Engineer: The target is the PPPDE putative peptidase domain-containing protein from Glomeraceae, possibly just one domain of it.

Target sequence: MSSQITNSSTVDPSEIPLCKEQYITVYLNVYDMLPRGRITDICYRLGVGIFHSSVEILGREYNFGGHDSDYTGVFVTRPKQGPPNVTFKESITMGYTTMDKEEIKNVIDELSRAWRGNSYNLLTRNCNHFSSELCEQLVGKPAPSWINRAAKLGTFFPCVVPNGPGLDNGKK

Starting minibinder: NKDLEQAKKLLKRLEEKGFKDEEIIEVIKEMIKEVEETEGSSPWEKIYNAKIILALIAILFILLNQ

A model of the two together, with the target as the first chain:
Amino acid sequence: MSSQITNSSTVDPSEIPLCKEQYITVYLNVYDMLPRGRITDICYRLGVGIFHSSVEILGREYNFGGHDSDYTGVFVTRPKQGPPNVTFKESITMGYTTMDKEEIKNVIDELSRAWRGNSYNLLTRNCNHFSSELCEQLVGKPAPSWINRAAKLGTFFPCVVPNGPGLDNGKK
Amino acid sequence: NKDLEQAKKLLKRLEEKGFKDEEIIEVIKEMIKEVEETEGSSPWEKIYNAKIILALIAILFILLNQ
């Protein structure tokens, strides 16, 4: 406060930035989902990388997971902790938003209502699709493509793709 | 779980084609067992299972196309 006041009497109020002198940093926290040991070794030898990503903002980490019910699949965790047997890989600074806390809450609440647990799809609506969408809404940039590459590649091989719109699935 | 059943079908097809690497087959079977034993506990466990199933399908697809 006081350091900004040294110039306040000489500055035209119309020239002060419209943002409230605050910006909130958005992080994308990436977890390596391959379990330690032989599974990881085989996946890496075959060139398979499987990641989960979450959006951290205001000290909370927002995730999307599937379940069988028609309530939100979005859930909150402590940043950079992750569950046992999952390795925190890195945190990517996606940028900042000039939204205030209420605007951020409204974005997250709207996505939470739209991203229901029973809408989860391994290839087309997974945790990385959610985190990419939230990043795009908060800072105008989607998540880096390598995070969801395995799911994206799966949509190009319809003979083996499970449960997707217009794709072969195990039911039929 | 439909995606897990797809992975099991791909494993059966791989075995029918004469794939013989016992280490890889055992790892695939361990991955299937882990998903079956973990399902339904918590949101993190559900994400973990979904990702293991994706890995299973990716591995099996690669091996079937060698």
């Amino acid at each position: 406060m006081s350091s900004q006041i040294t110039n306040s009497s000489t500055v035209d109020p119309s020239e002060i930035p419209l943002c409230k002198e605050q910006y909130i940093t958005v992080y994308l926290n990436v977890y390596d989902m391959l379990p330690r040991g032989r599974i990881t070794d085989i996946c890496y030898r075959l060139g398979v990388g499987i990641f989960h990503s979450s959006v951290e903002i205001l000290g909370r980490e927002y995730n999307f997971g599937g379940h069988d019910s028609d309530y939100t699949g979005v859930f909150v965790t402590r940043p950079k902790q992750g569950p046992p047997n999952v390795t925190f890989k890195e945190s990517i600074t996606m940028g900042y938003t000039t939204m205030d806390k209420e605007e951020i809450k409204n974005v997250i609440d709207e996505l939470s209502r739209a991203w229901r647990g029973n809408s989860y799809n391994l290839l087309t609506r997974n945790c990385n699709h959610f985190s990419s969408e939230l990043c795009e809404q908060l800072v105008g940039k989607p998540a880096p493509s390598w995070i969801n590459r395995a799911a994206k590649l799966g949509t190009f091989f319809p003979c083996v793709v499970p449960n997707g719109p217009g794709l072969d699935n195990g039911k039929k | 779980n439909k995606d897990l059943e797809q992975a099991k079908k791909l494993l059966k097809r791989l075995e029918e084609k004469g794939f013989k690497d016992e280490e890889i087959i055992e790892v695939i079977k361990e991955m299937i067992k882990e998903v079956e034993e973990t399902e339904g506990s918590s949101p993190w466990e559900k994400i973990y299972n979904a990702k293991i199933i994706l890995a299973l399908i990716a591995i099996l697809f690669i091996l079937l196309n060698q």

Analyst: All structures and binding effects here are predictions from computer-generated interfaces, not measurements.

Engineer: The first step is I24→W/M31→I/I62→W. Binder I24 and M31, in helix 2, touch target I42 and I39, and I62, in helix 3, touches target L46. With only these differences, would binding stay the same?

Analyst: No, it is predicted to decrease, so the starting design remains the reference. Each replacement keeps its partner, but other contacts go, including binder L54 with target I50. The bulky tryptophans may disturb the fit, though no substitution is tested alone.

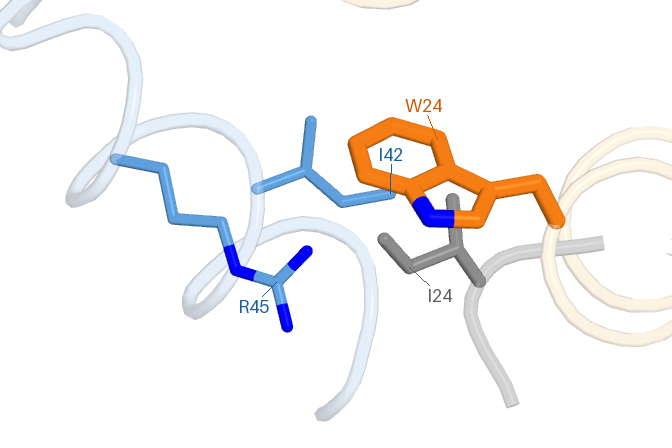
I24→W beside target I42 and R45, with the old side chain gray, the new one orange and target residues blue. Only one of the repeated predictions is pictured each time, with dashes for its possible hydrogen bonds; the text goes by what most predictions agree on, which may be fewer bonds.

Engineer: Binder Q6, in helix 1, only grazes target C159 and V160. How would you describe the impact of Q6→Y on binding?

Analyst: Positive, the predictions say, and this becomes the reference. The tyrosine lies against target V161, G164 and P165, and binder E23 gains a salt bridge to target R45. A less polar side chain probably suits the surface around V161.

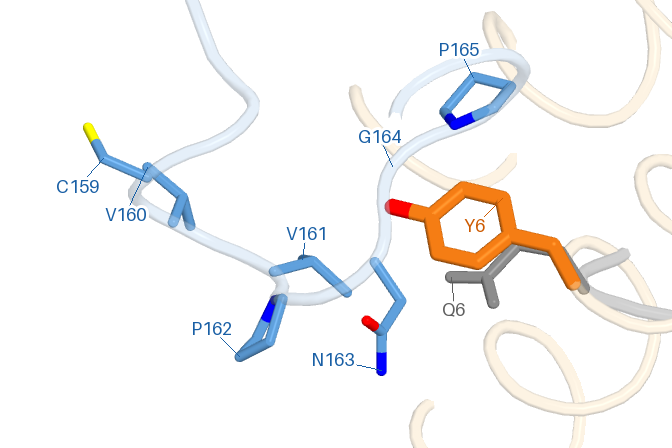
Q6→Y with target residues C159 through P165.

Engineer: In helix 3, binder W44 meets target H52, T77, G82 and P83, L54 meets target I50, A150 and A151, and A55 also meets I50. How does W44→Y/L54→Y/A55→M fare against the reference?

Analyst: It fares far worse in the model, which cannot place it reliably, so the reference stays. Larger residues at 54 and 55 may crowd target I50, but losing the tryptophan could matter too.

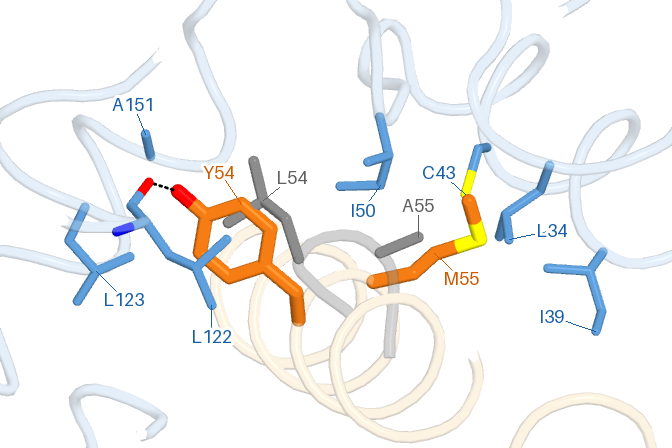
L54→Y and A55→M near target I50, L122 and A151.

Engineer: Binder I47, early in helix 3, rests against target H52, G65 and F75. Does I47→L tend to improve or spoil binding?

Analyst: It seems to do neither in the predictions, and we keep isoleucine. Leucine retains target H52 and trades G65 and F75 for C127. This spot apparently accepts more than one aliphatic shape.

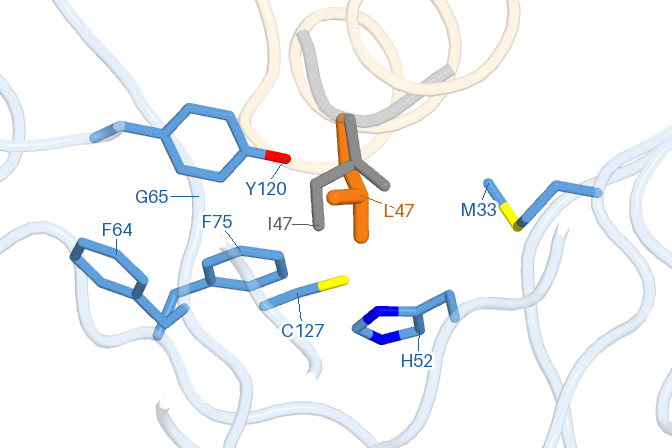
I47→L among target H52, G65, F75 and C127.

Engineer: Binder I53, in helix 3, just brushes target L122. If I53→L were the only difference, would binding hold?

Analyst: No, it is expected to decrease, so I53 stays. Leucine finds no consistent partner on the target. Losing so faint a contact hardly explains the result.

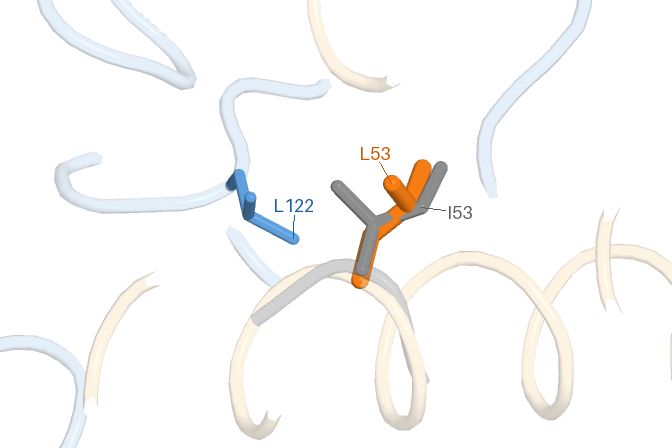
I53→L next to target L122.

Engineer: Along helix 3, binder Y48, A55 and I62 touch target M33, I50 and L46, respectively. What is the impact of Y48→N/A55→Q/I62→M?

Analyst: Strongly negative, most likely. No dependable complex is predicted, and the set is dropped. Asparagine and glutamine would put polar amides against hydrophobic side chains, a plausible cost, though the substitutions cannot be judged separately.

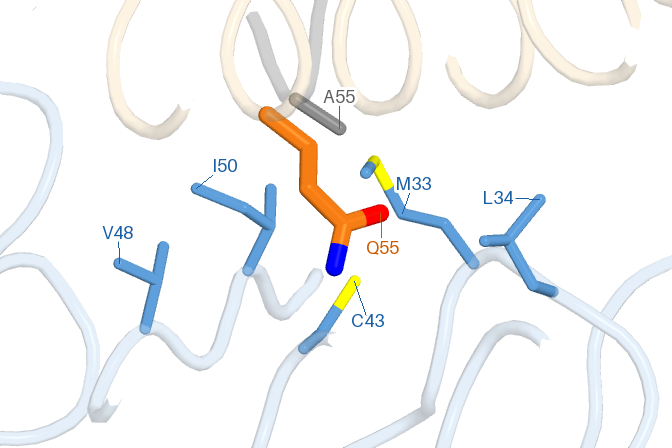
A55→Q near target M33, V48 and I50.

Engineer: How does W44→V compare with the reference? It replaces the binder ring that spans target H52, T77, G82 and P83.

Analyst: It fares worse in the model, and W44 stays. Valine makes no lasting target contact, and the binder shifts, with its Y6 leaving target G164 and P165. The broad indole probably helps hold this end of helix 3 in place.

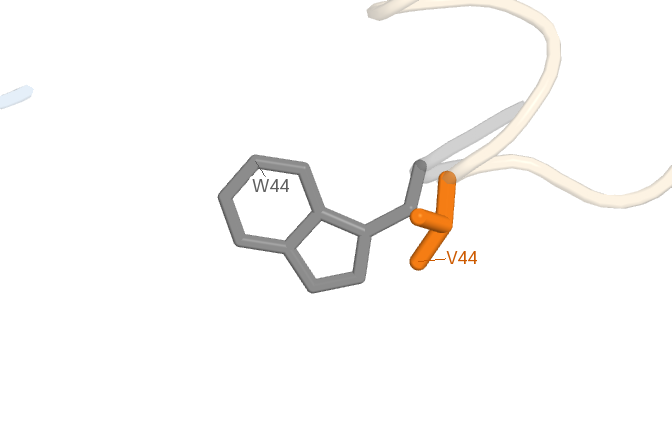
W44→V, with the old binder laid onto the new pose and no target residue close enough to draw.

Engineer: In helix 3, binder A50 contacts target Y120, F61 contacts target F157, and L63 contacts target L46. Does A50→I/F61→M/L63→M improve or spoil binding?

Analyst: It is predicted to spoil it badly, leaving no trustworthy binding arrangement, so the reference stands. All three replacements are hydrophobic, which suggests a problem of shape, but there are no contacts to show where.

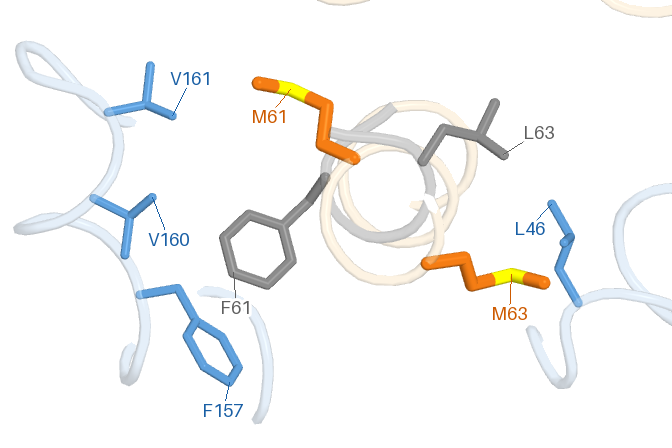
L63→M and F61→M laid onto the earlier design's pose, near target L46, F157, V160 and V161.

Engineer: Binder Y6 covers target V161, G164 and P165, while F61 and I62 meet target F157 and L46. Would binding be unchanged with Y6→E/F61→M/I62→F?

Analyst: No, the computed binding drops sharply, and none is kept. Binder E6 reaches only target P162, M61 moves to target V160 and V161, and F62 stays on L46. Binder A58 and L63 also lose their contacts. A charge beside a nonpolar patch and looser packing along helix 3 may both contribute.

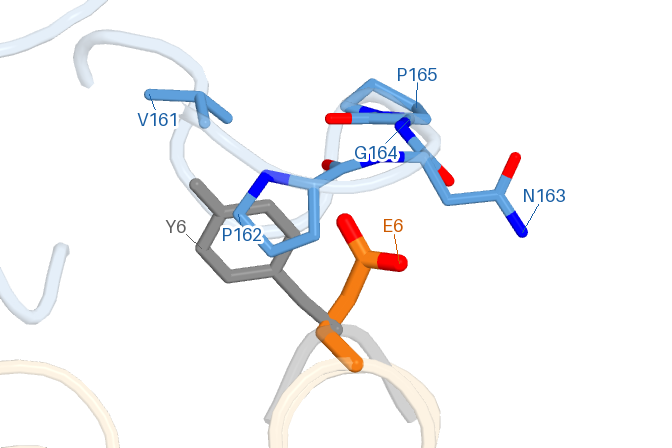
Y6→E with target residues V161 through P165.

Engineer: Binder I24 and L63 lean on target I42 and L46, and binder E26, in helix 2, forms a salt bridge with target R38. How would you rate I24→V/E26→M/L63→D?

Analyst: Very negative by prediction, with no credible placement, so the reference is unchanged. Methionine cannot form that salt bridge, and aspartate would bring a charge against a leucine. Either could be costly.

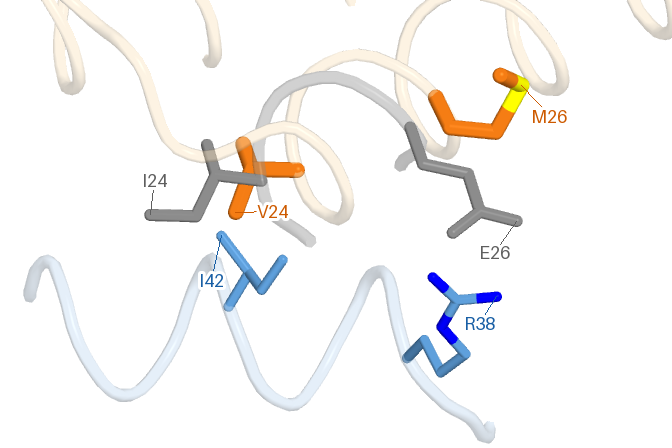
I24→V and E26→M laid onto the earlier design's pose, beside target R38 and I42.

Engineer: Binder L54, midway along helix 3, sits among target I50, A150 and A151. How does L54→F fare on its own?

Analyst: Far worse in the model, so leucine stays. The ring still touches target I50 and A150, exchanging A151 for L122, so lost contacts explain little. The site may be too tight for an aromatic ring, which would also fit the earlier variant carrying L54→Y.

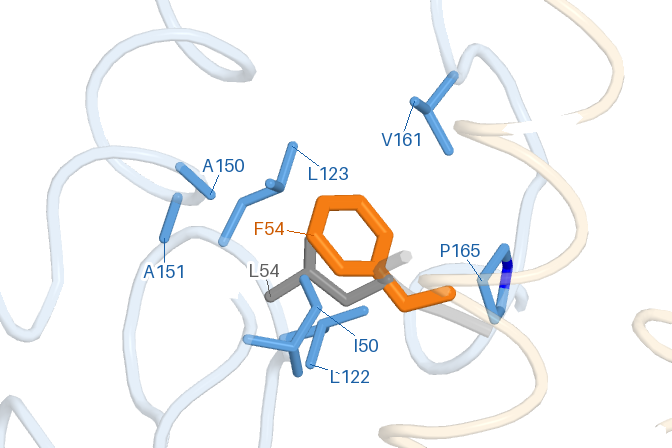
L54→F among target I50, L122, A150 and A151.

Engineer: Binder K46, near the start of helix 3, touches target H67. Does K46→F help or harm binding?

Analyst: It is predicted to help, and this is the new reference. Phenylalanine settles against target G65, G66 and Y120, while binder W44 gains target F75. Glycines leave the backbone exposed, so a flat ring can probably lie close there, with the tyrosine alongside.

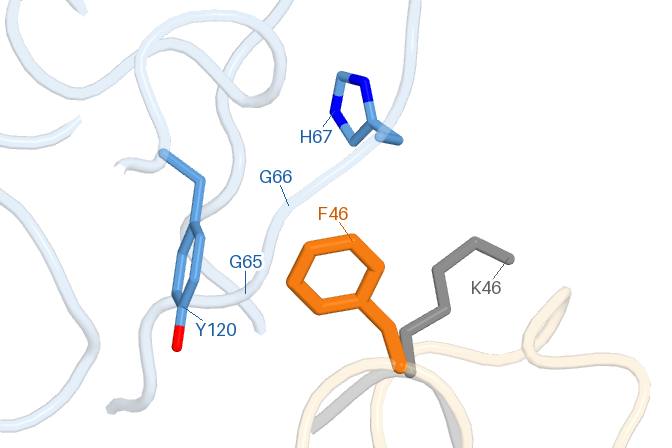
K46→F with target G65, G66, H67 and Y120.

Engineer: Binder V27 nestles against target R38, I39 and I42, P43 meets target F75, and F46 has the contacts just described. Would V27→D/P43→Y/F46→S leave binding the same?

Analyst: No, a large decrease is expected, and we keep the reference. Binder D27 forms a salt bridge with target R38 but loses I42, and binder E26 loses its own bridge. Binder Y43 still meets F75, and S46 hydrogen-bonds to the backbone of target G66. The new polar contacts apparently cannot repay the lost nonpolar packing.

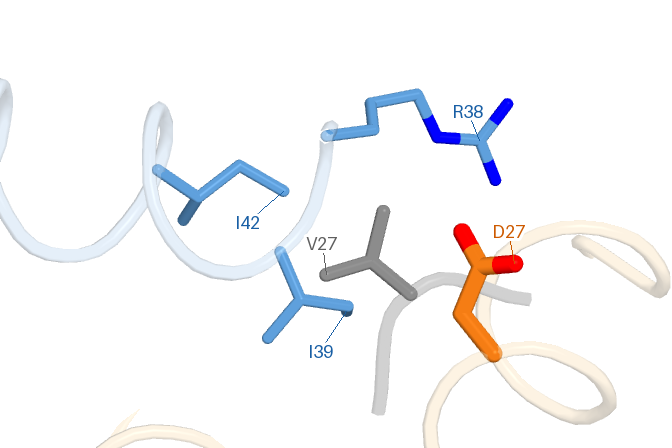
V27→D beside target R38, I39 and I42.

Engineer: Back to binder Y6, against target V161, G164 and P165. What impact does Y6→L have?

Analyst: Negligible, the model suggests, and tyrosine stays. Leucine keeps only target V161. Hydrophobic contact with that valine, which neither glutamine nor glutamate makes, may matter more than the ring.

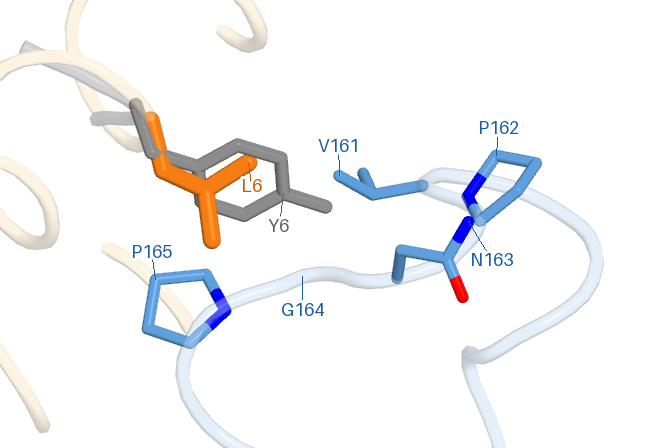
Y6→L with target residues V161 through P165.

Engineer: Binder I47 still adjoins target H52, G65 and F75. How does I47→V fare?

Analyst: About equally in the predictions, so I47 remains. Valine keeps target H52 and F75 and gives up G65. Leucine also loses G65 without an apparent penalty, so that contact looks dispensable.

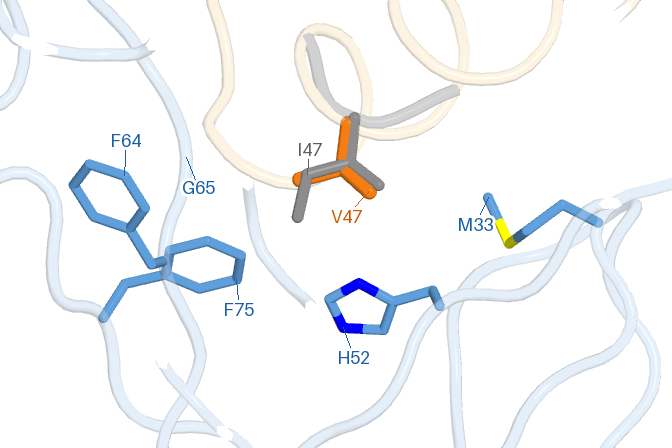
I47→V among target H52, G65 and F75.

Engineer: Binder W44 now meets target H52, F75, T77, G82 and P83. Does W44→M improve or spoil binding?

Analyst: It spoils the predicted binding severely, and tryptophan stays. Methionine reaches just target F75 and P83. Like valine, it probably cannot replace a broad, rigid ring, though the contacts do not explain why its drop is larger.

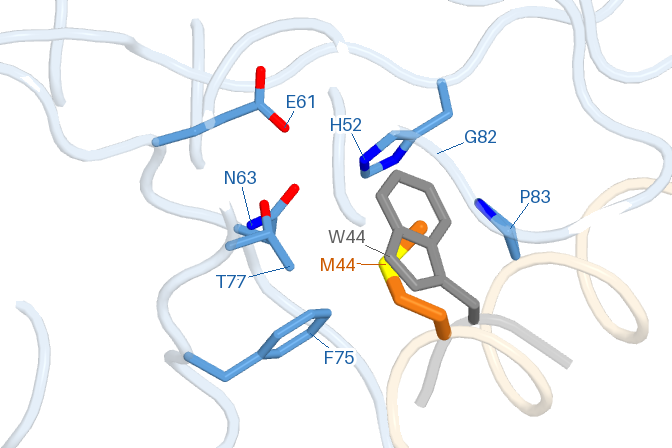
W44→M near target H52, F75, T77, G82 and P83.

Engineer: Binder K2, at the start of helix 1, has no regular target partner. Would binding remain the same with K2→Q?

Analyst: Yes, about the same by prediction, and the reference keeps K2. Glutamine finds no partner either, so the charge here probably matters little.

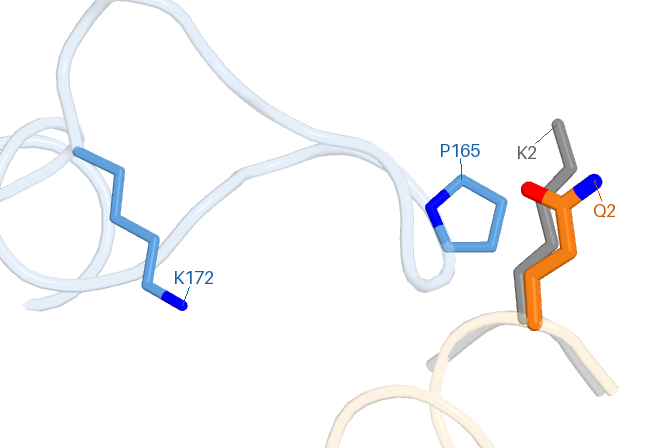
K2→Q with target P165 and K172.

Engineer: In helix 3, binder A50 touches target Y120, I52 touches target P35, and F61 touches target F157 and P165. How would you describe the impact of A50→E/I52→K/F61→I?

Analyst: Positive in the model, and all three enter the reference. Binder E50 adds target L122, K52 keeps target P35, and I61 fits against target L153, G154 and F157. Glutamate and lysine can pack through their carbon chains while leaving their charges in water, and isoleucine may suit that hydrophobic target helix. No single substitution can take the credit.

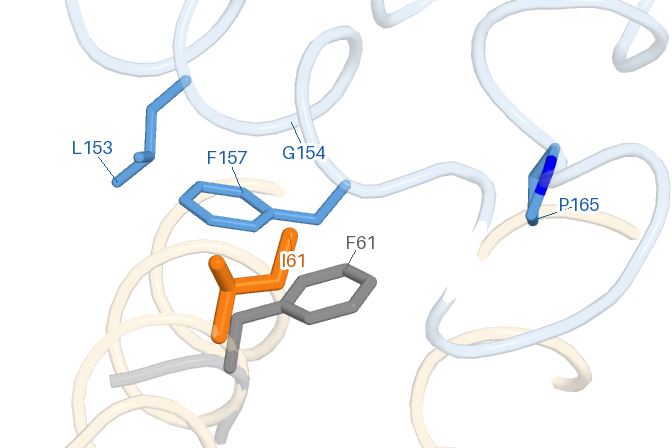
F61→I near target L153, G154, F157 and P165.

Engineer: Binder K51 runs along target M33, I50 and H52 and hydrogen-bonds to the backbone of target F51. Binder I59 meets target I39, I42, C43 and L46, and I61 meets target L153, G154 and F157. How does K51→I/I59→Y/I61→W fare?

Analyst: Far worse by prediction, so it is set aside. Binder I51 keeps the nonpolar contacts but cannot make the side-chain hydrogen bond. Binder Y59 loses target C43 and L46, W61 loses target G154, and helix 2 loses its hold on target I42. The missing bond and the added bulk are both plausible causes.

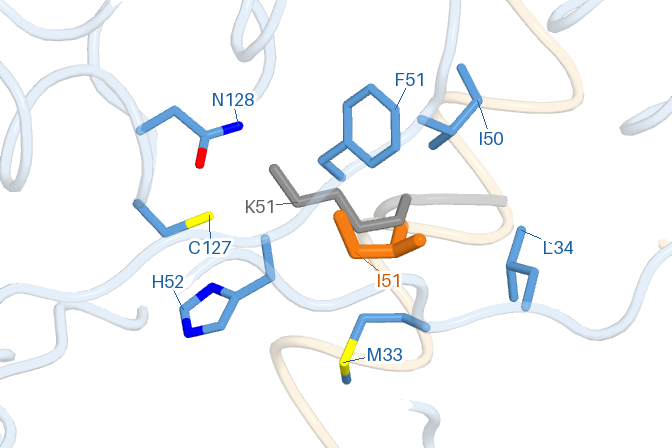
K51→I among target M33, I50, F51 and H52.

Engineer: Which design comes out best overall?

Analyst: The one carrying Q6→Y/K46→F/A50→E/I52→K/F61→I. It has a confidently modelled interface and is predicted to bind far better than the start.

Final sequence: NKDLEYAKKLLKRLEEKGFKDEEIIEVIKEMIKEVEETEGSSPWEFIYNEKKILALIAILIILLNQ

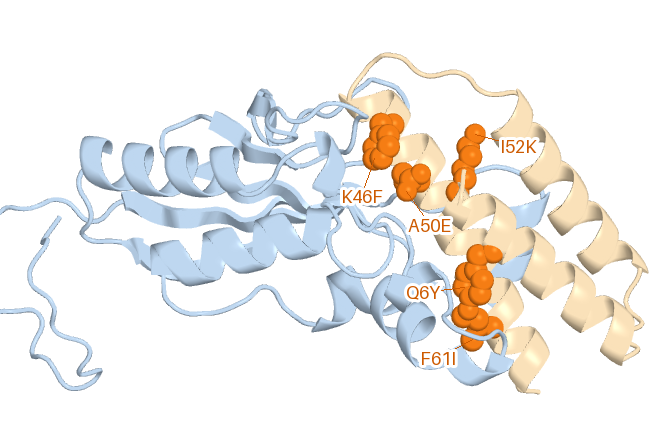
The whole final complex, with the target pale blue, the binder pale orange and side chains that differ from the start as orange spheres.

Engineer: What does this target want from a binder?

Analyst: The predictions favor an interface carried mainly by helix 3. The clearest preferences are tryptophan at binder 44, against target H52, F75 and P83, phenylalanine at 46, against target G65, G66 and Y120, and leucine at 54, between target I50 and A150. Isoleucine is preferred to leucine at binder 53. Binder 47 accepts isoleucine, leucine or valine, and binder 6 takes tyrosine or leucine against target V161.

Combined substitutions give less certain guidance. They favor keeping binder K51 for its backbone hydrogen bond, A55 small, and aliphatic residues at 24, 27, 59, 62 and 63 along the target's I39 to L46 helix, with binder E26 and E30 pairing with target R38. Binder E50, K52 and I61 are favored as a set.

The predictions argue against a smaller residue at binder 44 or a ring at 54 and, more tentatively, against extra bulk or polar groups where the binder meets target I42, L46 and I50.